# Substitutions in a minibinder against a Streptomycetaceae NlpC/P60 protein

The target was an NlpC/P60 domain-containing protein from Streptomycetaceae, and the sequence used may represent only one domain of it. The binder was a 66-residue minibinder. Every structure and every effect on binding described here came from computation, and none was measured in an experiment.

Target sequence: MPSHRTYRWFAGLLGAGAASLLLAAPAQAASSVGGSISPDEVIQRAQSWVSEGVPYNQGANHTDSNGSYREDCSGFVSMAWHLSDSLVTQTLPSVATQISSSQLQPGDALDYTSEHVILFGNWIDQSAGTFNYYSEQNSRVLTNKYQGDINASSLAGWPTSSYTPLRYDKISGTATTTPAPAPTPAPTPAPAPAPAPAPAPAPAPAPAPAPGGNGYPWHHWQ

Starting binder: MDFEFKSPEDFLKYQRNPENIKLIGKFFEELFKEGKEPMKPDMSDEEFLKFINKEYKIFLKKLKKQ

Structure prediction before any mutation:
């Protein structure tokens, strides 16, 4: 009767189940205001406004664990990028680099500097041009996820060709291609965002319906 | 499929349900594929509600048949 056993084998073998758990990707650290941020965190931040059902109101900020940002299209992108301020469509390029549409990745923006901005989510079928995006669109819809087509004539209510693809300069890392890791504990509460330094510039006057142009009745200062 | 949005506020309230907001996203996608634009910047609230009330009923019927 071998008492000095292979008894130790059971300890080693029992670790097999833990090995499966050890293959889980490590959780990513939360970004700081104005710091480096992963594409996955940009998307997670965007999804939080979708979950909360943040309404559109250029005269208001939404305040949550992600900070305090203006409730409009560029405020939403500023929130998703974890910026210190709510920028406007005209100034988002100051913190970003233009890319080609074929380079779009999660967390990039599509910015029509005079009118609107949306956040790129993911390709559904890049060869067809279809993708998911997130938008704080207008006063009729809550923050939501939509599907678009880079080859269609219209995107989020505006001509597709009017949008410039932008990558935030401090995005680092790549989006995961498999199910996201289990969420880490909530990010350290961001420091209160810097006060929105600008209320929106005075909204551009609604363009008169120009011959050959569109009338823009929502003319927020973007 | 007898509901009707009576104001923009009704449409916003409907969207606060997580399943409904997903449906609205898919609904807008289908409208774009059909060449219909729900996000036109110059649409009045009355025009918008009339459009949405018509088109969303059609969308829900199509969805049920799938």
């Amino acid at each position: 009767m071998p008492s000095h056993r292979t008894y130790r084998w059971f300890a080693g073998l029992l670790g097999a189940g833990a090995a499966s758990l050890l293959l889980a990707a490590p959780a990513q650290a939360a970004s700081s205001v104005g710091g480096s941020i992963s594409p996955d965190e940009v998307i997670q931040r965007a999804q939080s406004w979708v979950s909360e059902g943040v309404p559109y109101n250029q005269g208001a900020n939404h305040t949550d664990s992600n900070g305090s940002y203006r409730e409009d299209c560029s405020g939403f992108v500023s929130m998703a990028w974890h910026l210190s301020d709510s920028l406007v469509t005209q100034t988002l390029p100051s913190v970003a680099t233009q890319i080609s549409s074929s380079q779009l990745q999660p967390g990039d923006a599509l910015d029509y500097t005079s009118e609107h901005v949306i956040l790129f989510g993911n390709w559904i079928d890049q060869s067809a041009g279809t993708f998911n995006y997130y938008s704080e669109q207008n006063s009729r819809v809550l923050t939501n996820k939509y599907q678009g087509d880079i080859n269609a004539s219209s995107l989020a209510g505006w001509p597709t060709s009017s949008y410039t693809p932008l990558r935030y300069d401090k995005i680092s890392g790549t989006a995961t291609t498999t199910p996201a890791p289990a969420p880490t504990p909530a990010p350290t509460p961001a420091p209160a965002p810097a006060p929105a330094p600008a209320p929106a510039p005075a909204p551009a006057p609604a363009p008169a319906p120009a011959p050959g142009g569109n009338g823009y009745p929502w003319h927020h200062w973007q | 499929m007898d509901f009707e949005f009576k104001s923009p506020e009704d449409f916003l309230k409907y969207q606060r349900n997580p399943e409904n907001i997903k449906l609205i996203g898919k609904f807008f996608e289908e409208l774009f594929k059909e060449g219909k634009e729900p996000m036109k910047p110059d649409m009045s609230d009355e025009e918008f509600l009339k459009f949405i009330n018509k088109e969303y009923k059609i969308f829900l019927k199509k969805l049920k048949k799938q």

The site on the target centred on a loop containing R140, V141 and L142 and the following strand, which carried N144, Y146 and Q147. A second loop, with S154, A156, G157 and W158, formed one flank, and G53 lay at another edge.

In the starting model, binder helix 1 lay against target R140 to L142, and helix 2 ran along the strand. The long binder loop after helix 2 reached target Q137 and the S154 loop, and the start of helix 3 met target R140. Each step made one substitution in the parent sequence, meaning the best design up to that point, and was judged against it.

## Helix 2 and the adjoining loop

Step 1, E to V at position 29, was predicted to destabilize the complex severely. Glutamate at this helix 2 position had packed against target Q147, and valine still did, although the binder shifted on the target. The contacts alone therefore did not explain the loss. A short, nonpolar side chain branched at its β carbon may have suited both the helix and the polar glutamine poorly. The starting design remained the parent sequence.

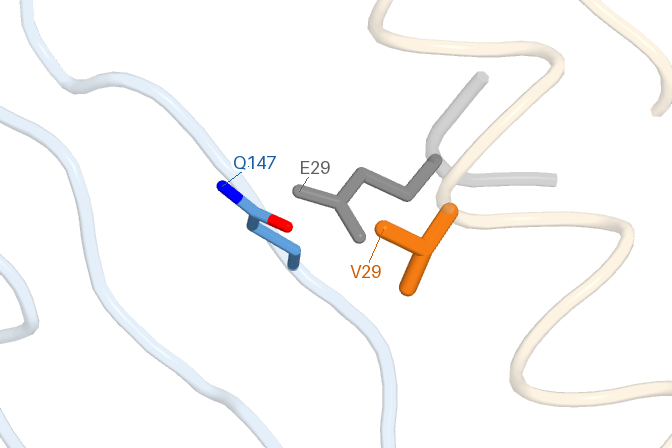
E to V at binder position 29 beside target Q147, with the old side chain in gray, the new one in orange and target residues in blue. In every panel, a dashed line is a polar contact in that particular model; the text counts only contacts that most of the models share.

In step 2, E to Q at position 37 left predicted stability essentially unchanged. The glutamate, in the binder loop, had formed a hydrogen bond with target S154, whereas glutamine only grazed that serine in a shifted pose. Neither the charge nor this hydrogen bond appeared to be essential. With nothing gained, E37 was retained.

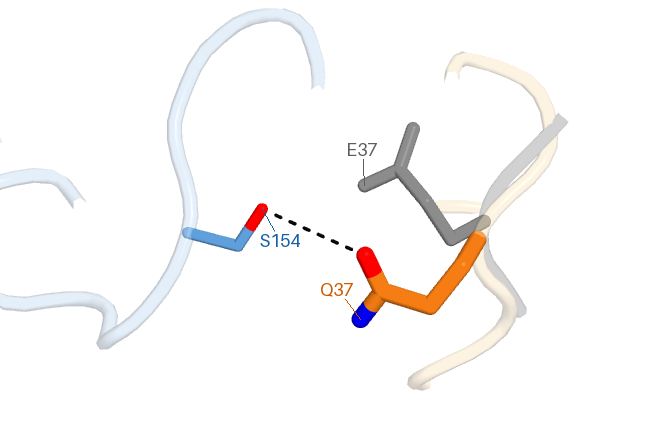
E to Q at position 37 near target S154, with the old binder overlaid on the new pose.

Step 3 changed G to S at position 25 and was predicted to stabilize the complex. Glycine in helix 2 had made only glancing contact with target N144 and K145. Serine formed a hydrogen bond with N144, the pose adjusted, and binder P41 gained packing against target G157. A small hydroxyl group plausibly suited this close approach to a polar strand residue, and replacing a flexible glycine may also have steadied the helix. This variant became the parent sequence.

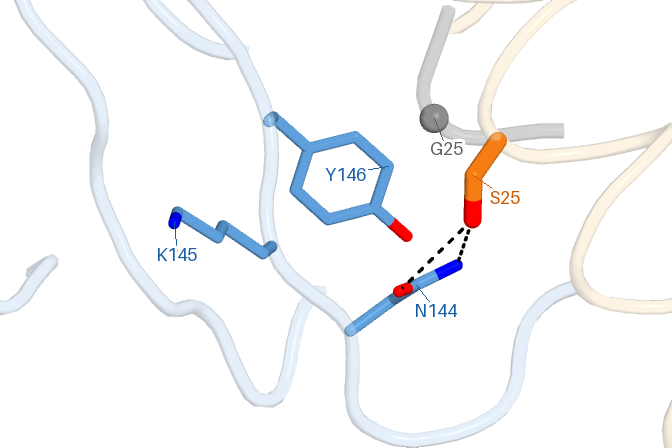
G to S at position 25, shown with target N144, K145 and Y146.

## Helix contacts around target R140, L142 and Q147

For step 4, F to M at position 48, the prediction was a strongly destabilized complex. Both side chains packed against target R140 from helix 3, but the binder moved and contacts were lost elsewhere. Binder R16 no longer packed against target L142, binder E37 lost its hydrogen bond to target S154, and the backbone of binder S44 lost its bond to R140. The penalty seemed to reflect this wider rearrangement more than the local contact. F48 stayed.

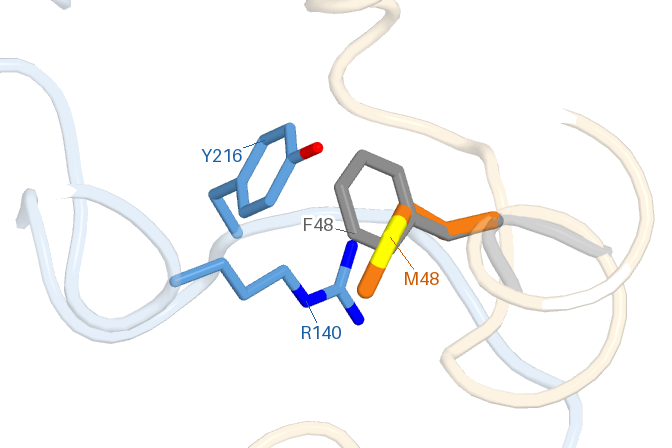
F to M at position 48 with target R140 and Y216, the old binder overlaid on the new pose.

Q to E at position 15, in step 5, was predicted to destabilize the complex. The helix 1 glutamine had hydrogen bonded to the backbone of target R140 and L142 while packing against V141 and L142. Glutamate kept the packing but neither bond, the pose shifted, and binder E37 lost its packing against target G157. The two side chains are nearly the same shape, but an amide can donate hydrogen bonds to backbone carbonyls and a charged carboxylate cannot. That difference probably accounted for the result, and Q15 was kept.

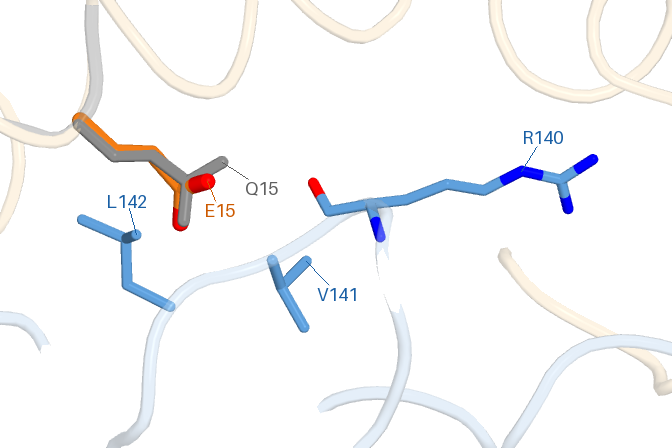
Q to E at position 15 against target R140, V141 and L142, with the old binder overlaid on the new pose.

Step 6 introduced E to P at position 29, with a large predicted destabilization. Glutamate had rested against target Q147, but the proline variant could not be placed reliably on the target, so its contacts could not be interpreted. Proline lacks a backbone amide hydrogen and restricts the chain, and it may have distorted helix 2 where it followed the strand. The substitution was dropped.

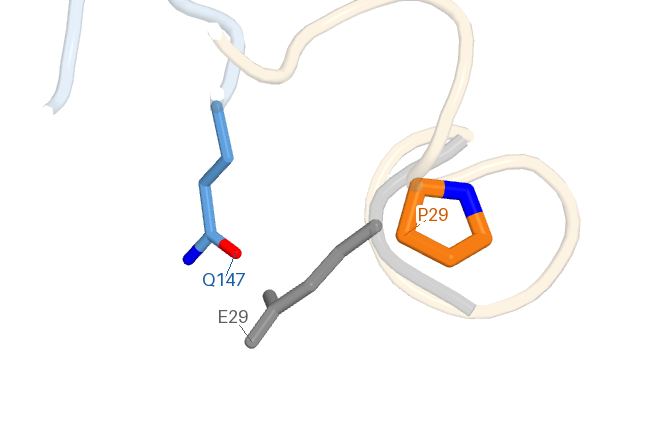
E to P at position 29 near target Q147, with the variant overlaid on the earlier design's pose.

With R to W at position 16 in step 7, the complex was predicted to be about as stable as before. Arginine in helix 1 had hydrogen bonded to the backbone of target G53 and packed against L142. Tryptophan kept the L142 contact, gave up the bond, and met target A190, P191 and A192. These belong to a repetitive proline- and alanine-rich stretch that is probably flexible, so that packing deserved little weight.

The pose also shifted, separating binder L12 from target R140 and binder E37 from target G157. The position evidently had room for a large ring but drew no net benefit from it, and the parent sequence kept R16.

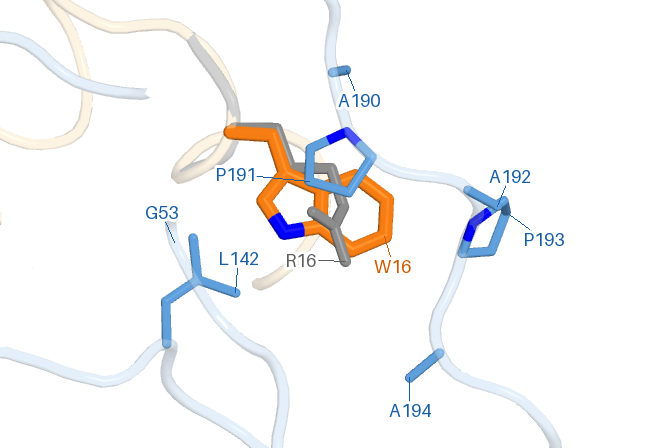
R to W at position 16 with target G53, L142 and A190 to A194, the old binder overlaid on the new pose.

Step 8, Q to V at position 15, was predicted to destabilize the complex greatly. In place of glutamine's hydrogen bonds to the backbone of target R140 and L142, the model offered no dependable binding arrangement at all. Valine is shorter and has no polar group, so it presumably could neither make those bonds nor reproduce the packing. Together with the glutamate result, this suggested that the position needed both reach and a hydrogen bond donor. Q15 again stayed.

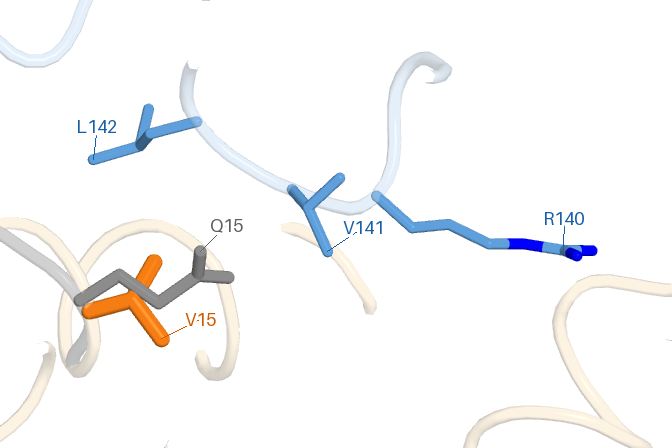
Q to V at position 15 with target R140, V141 and L142, the variant overlaid on the earlier design's pose.

## The surface around target Y146

In step 9, M to F at position 39 was predicted to stabilize the complex. In the parent sequence, this binder loop methionine had packed against target Q137, V141 and Y146. Phenylalanine kept all of these and also reached A156, spanning the two target loops and the strand. A broad, rigid ring probably filled this largely nonpolar patch better than a flexible thioether chain did. The new parent sequence carried both S25 and F39.

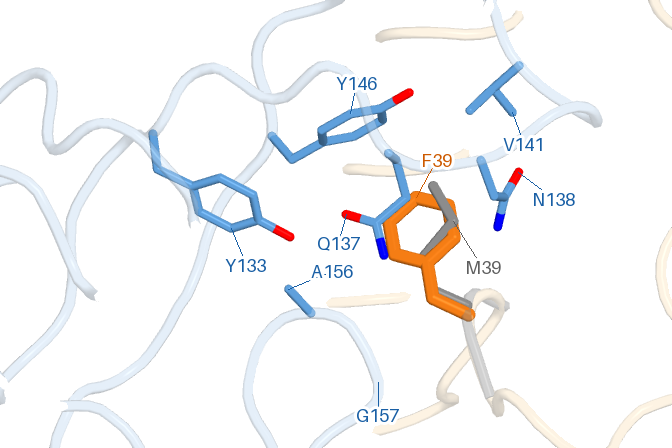
M to F at position 39 among target residues including Q137, V141, Y146 and A156, with the old binder overlaid on the new pose.

A destabilized complex was predicted for step 10, F to D at position 32. By this stage the helix 2 phenylalanine lay across target T130, Q147, G148 and D149, whereas aspartate merely brushed Q147. As the pose shifted, binder S25 exchanged its hydrogen bond to target N144 for one to the K145 backbone, and binder I21 gained packing against N144. These adjustments did not make up the loss. The missing aromatic surface was the likely cause, perhaps compounded by a negative charge near target D149. F32 was retained.

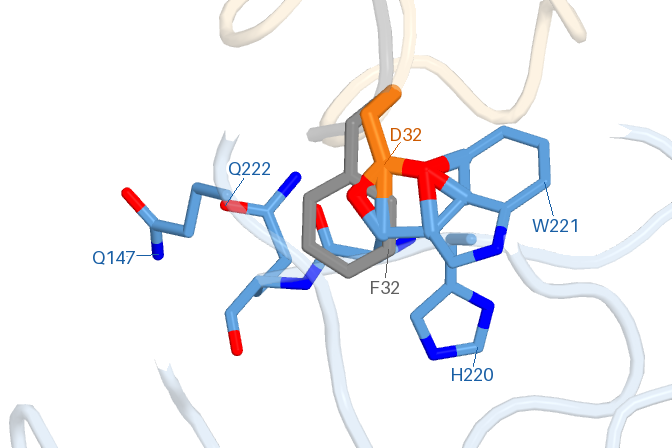
F to D at position 32 with target Q147, H220, W221 and Q222, the old binder overlaid on the new pose.

Step 11 made the substitution E to N at position 29, which neither stabilized nor destabilized the predicted complex appreciably. Where glutamate had only packed against target Q147, asparagine packed against Y146 and Q147 and hydrogen bonded to the Q147 backbone. Binder I21 also gained packing against target L142 and N144, plus a backbone hydrogen bond to N144. In exchange, binder S25 lost its bond to N144 and binder F32 lost contact with target T130.

The gains and losses apparently cancelled, and E29 stayed. Set beside valine and proline, asparagine suggested that this position did not require a negative charge but preferred a polar side chain without branching or a ring next to the backbone.

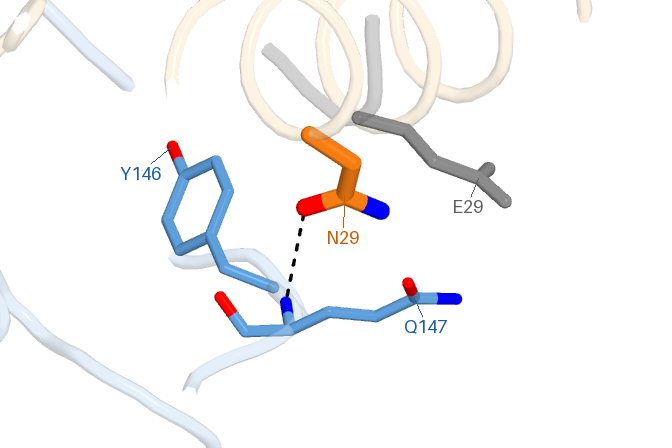
E to N at position 29 beside target Y146 and Q147.

## Helix 1 and the side chains facing target R140 to L142

R to K at position 16, in step 12, made no real difference to predicted stability. Lysine preserved the positive charge and the packing against target L142, but not arginine's hydrogen bond to the G53 backbone. Since tryptophan had also lost that bond without a net penalty, it appeared dispensable. All three residues shared the L142 contact, though its importance was not isolated. The parent sequence was unchanged.

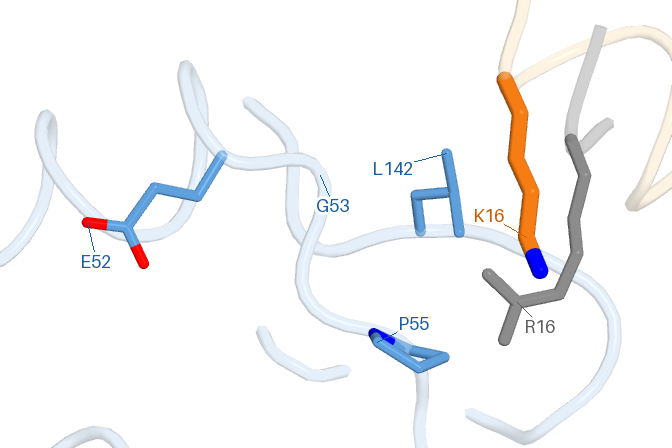
R to K at position 16 with target E52, G53, P55 and L142.

Step 13, E to R at position 9, was likewise predicted to be neutral for the complex. Neither side chain made a persistent contact with the target from this part of helix 1. The tolerance of a full charge reversal was consistent with a position outside the working interface. The substitution was not carried forward.

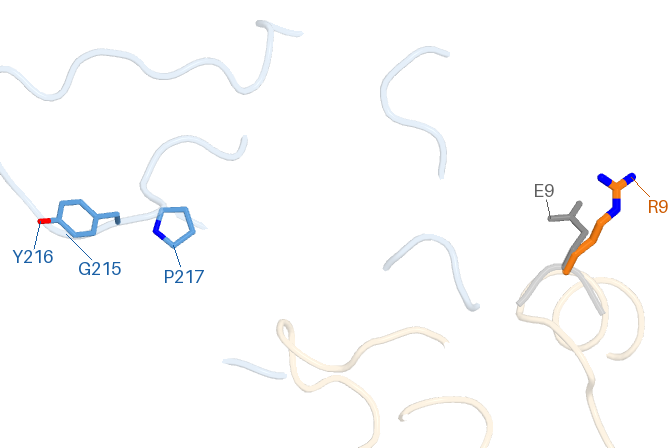
E to R at position 9, shown with target G215, Y216 and P217.

In step 14, F to L at position 28 was predicted to destabilize the complex. The helix 2 phenylalanine had packed against target V141 and Y146, while leucine made only marginal contact with Y146. Packing was also lost between binder L12 and target R140, binder F32 and target T130, and binder E37 and target G157. Hydrophobic character alone was apparently insufficient, and the ring's reach may have helped seat the rest of the binder. F28 was kept.

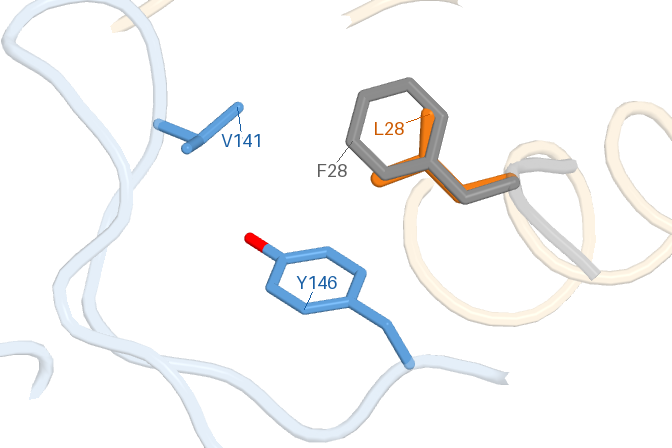
F to L at position 28 against target V141 and Y146.

Step 15 repeated F to M at position 48, and this time predicted stability was about level with the parent sequence. Methionine again packed against target R140 as phenylalanine had, but without the distant losses seen in step 4. The two parents differed only at position 39, so F39 may have anchored the binder well enough to tolerate the change, although variation between predictions could not be excluded. Methionine offered no advantage in either setting, and F48 stayed.

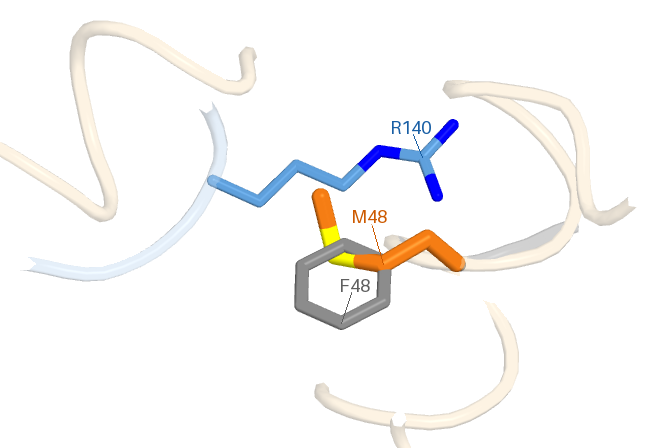
F to M at position 48 beside target R140, with the old binder overlaid on the new pose.

## The resulting design and the target's preferences

The best design was the one from step 9, carrying G to S at position 25 and M to F at position 39. It was predicted to form a much more stable complex than the starting design, and its interface was modelled with confidence.

Final binder: MDFEFKSPEDFLKYQRNPENIKLISKFFEELFKEGKEPFKPDMSDEEFLKFINKEYKIFLKKLKKQ

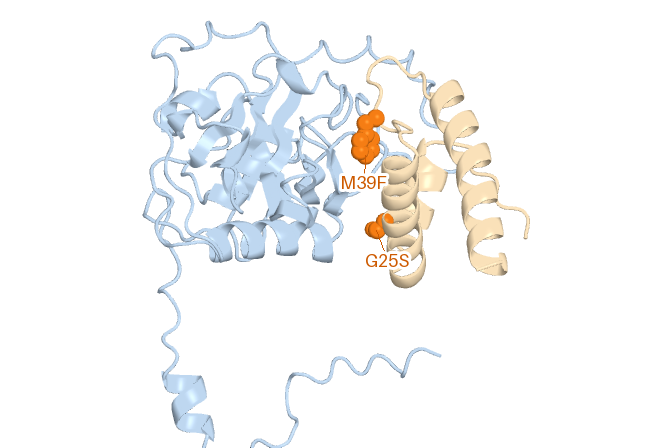
The whole final complex, with the target in pale blue, the binder in pale orange and the side chains that differ from the start as orange spheres.

The predictions favored aromatic coverage of the target surface around V141 and Y146, supplied by binder F28 and F39, with F32 extending it over T130 and Q147 to D149. They also favored two well-placed polar side chains: glutamine at binder position 15 for the backbone of target R140 and L142, and serine over glycine at position 25, opposite target N144.

Target R140 was held by a salt bridge from binder D45, backbone hydrogen bonds from M43 and S44, and packing from L12 and F48. Of these only F48 was varied, and phenylalanine was the safer choice. Binder L12 also packed against target V141 and L142, and binder P41 against G157 and W158, but neither was tested.

Binder positions 9, 16 and 37 tolerated the substitutions tried, and position 29 accepted either glutamate or asparagine. The predictions argued against glutamate or valine at 15, valine or proline at 29, and trading the rings at 28 and 32 for leucine and aspartate, respectively.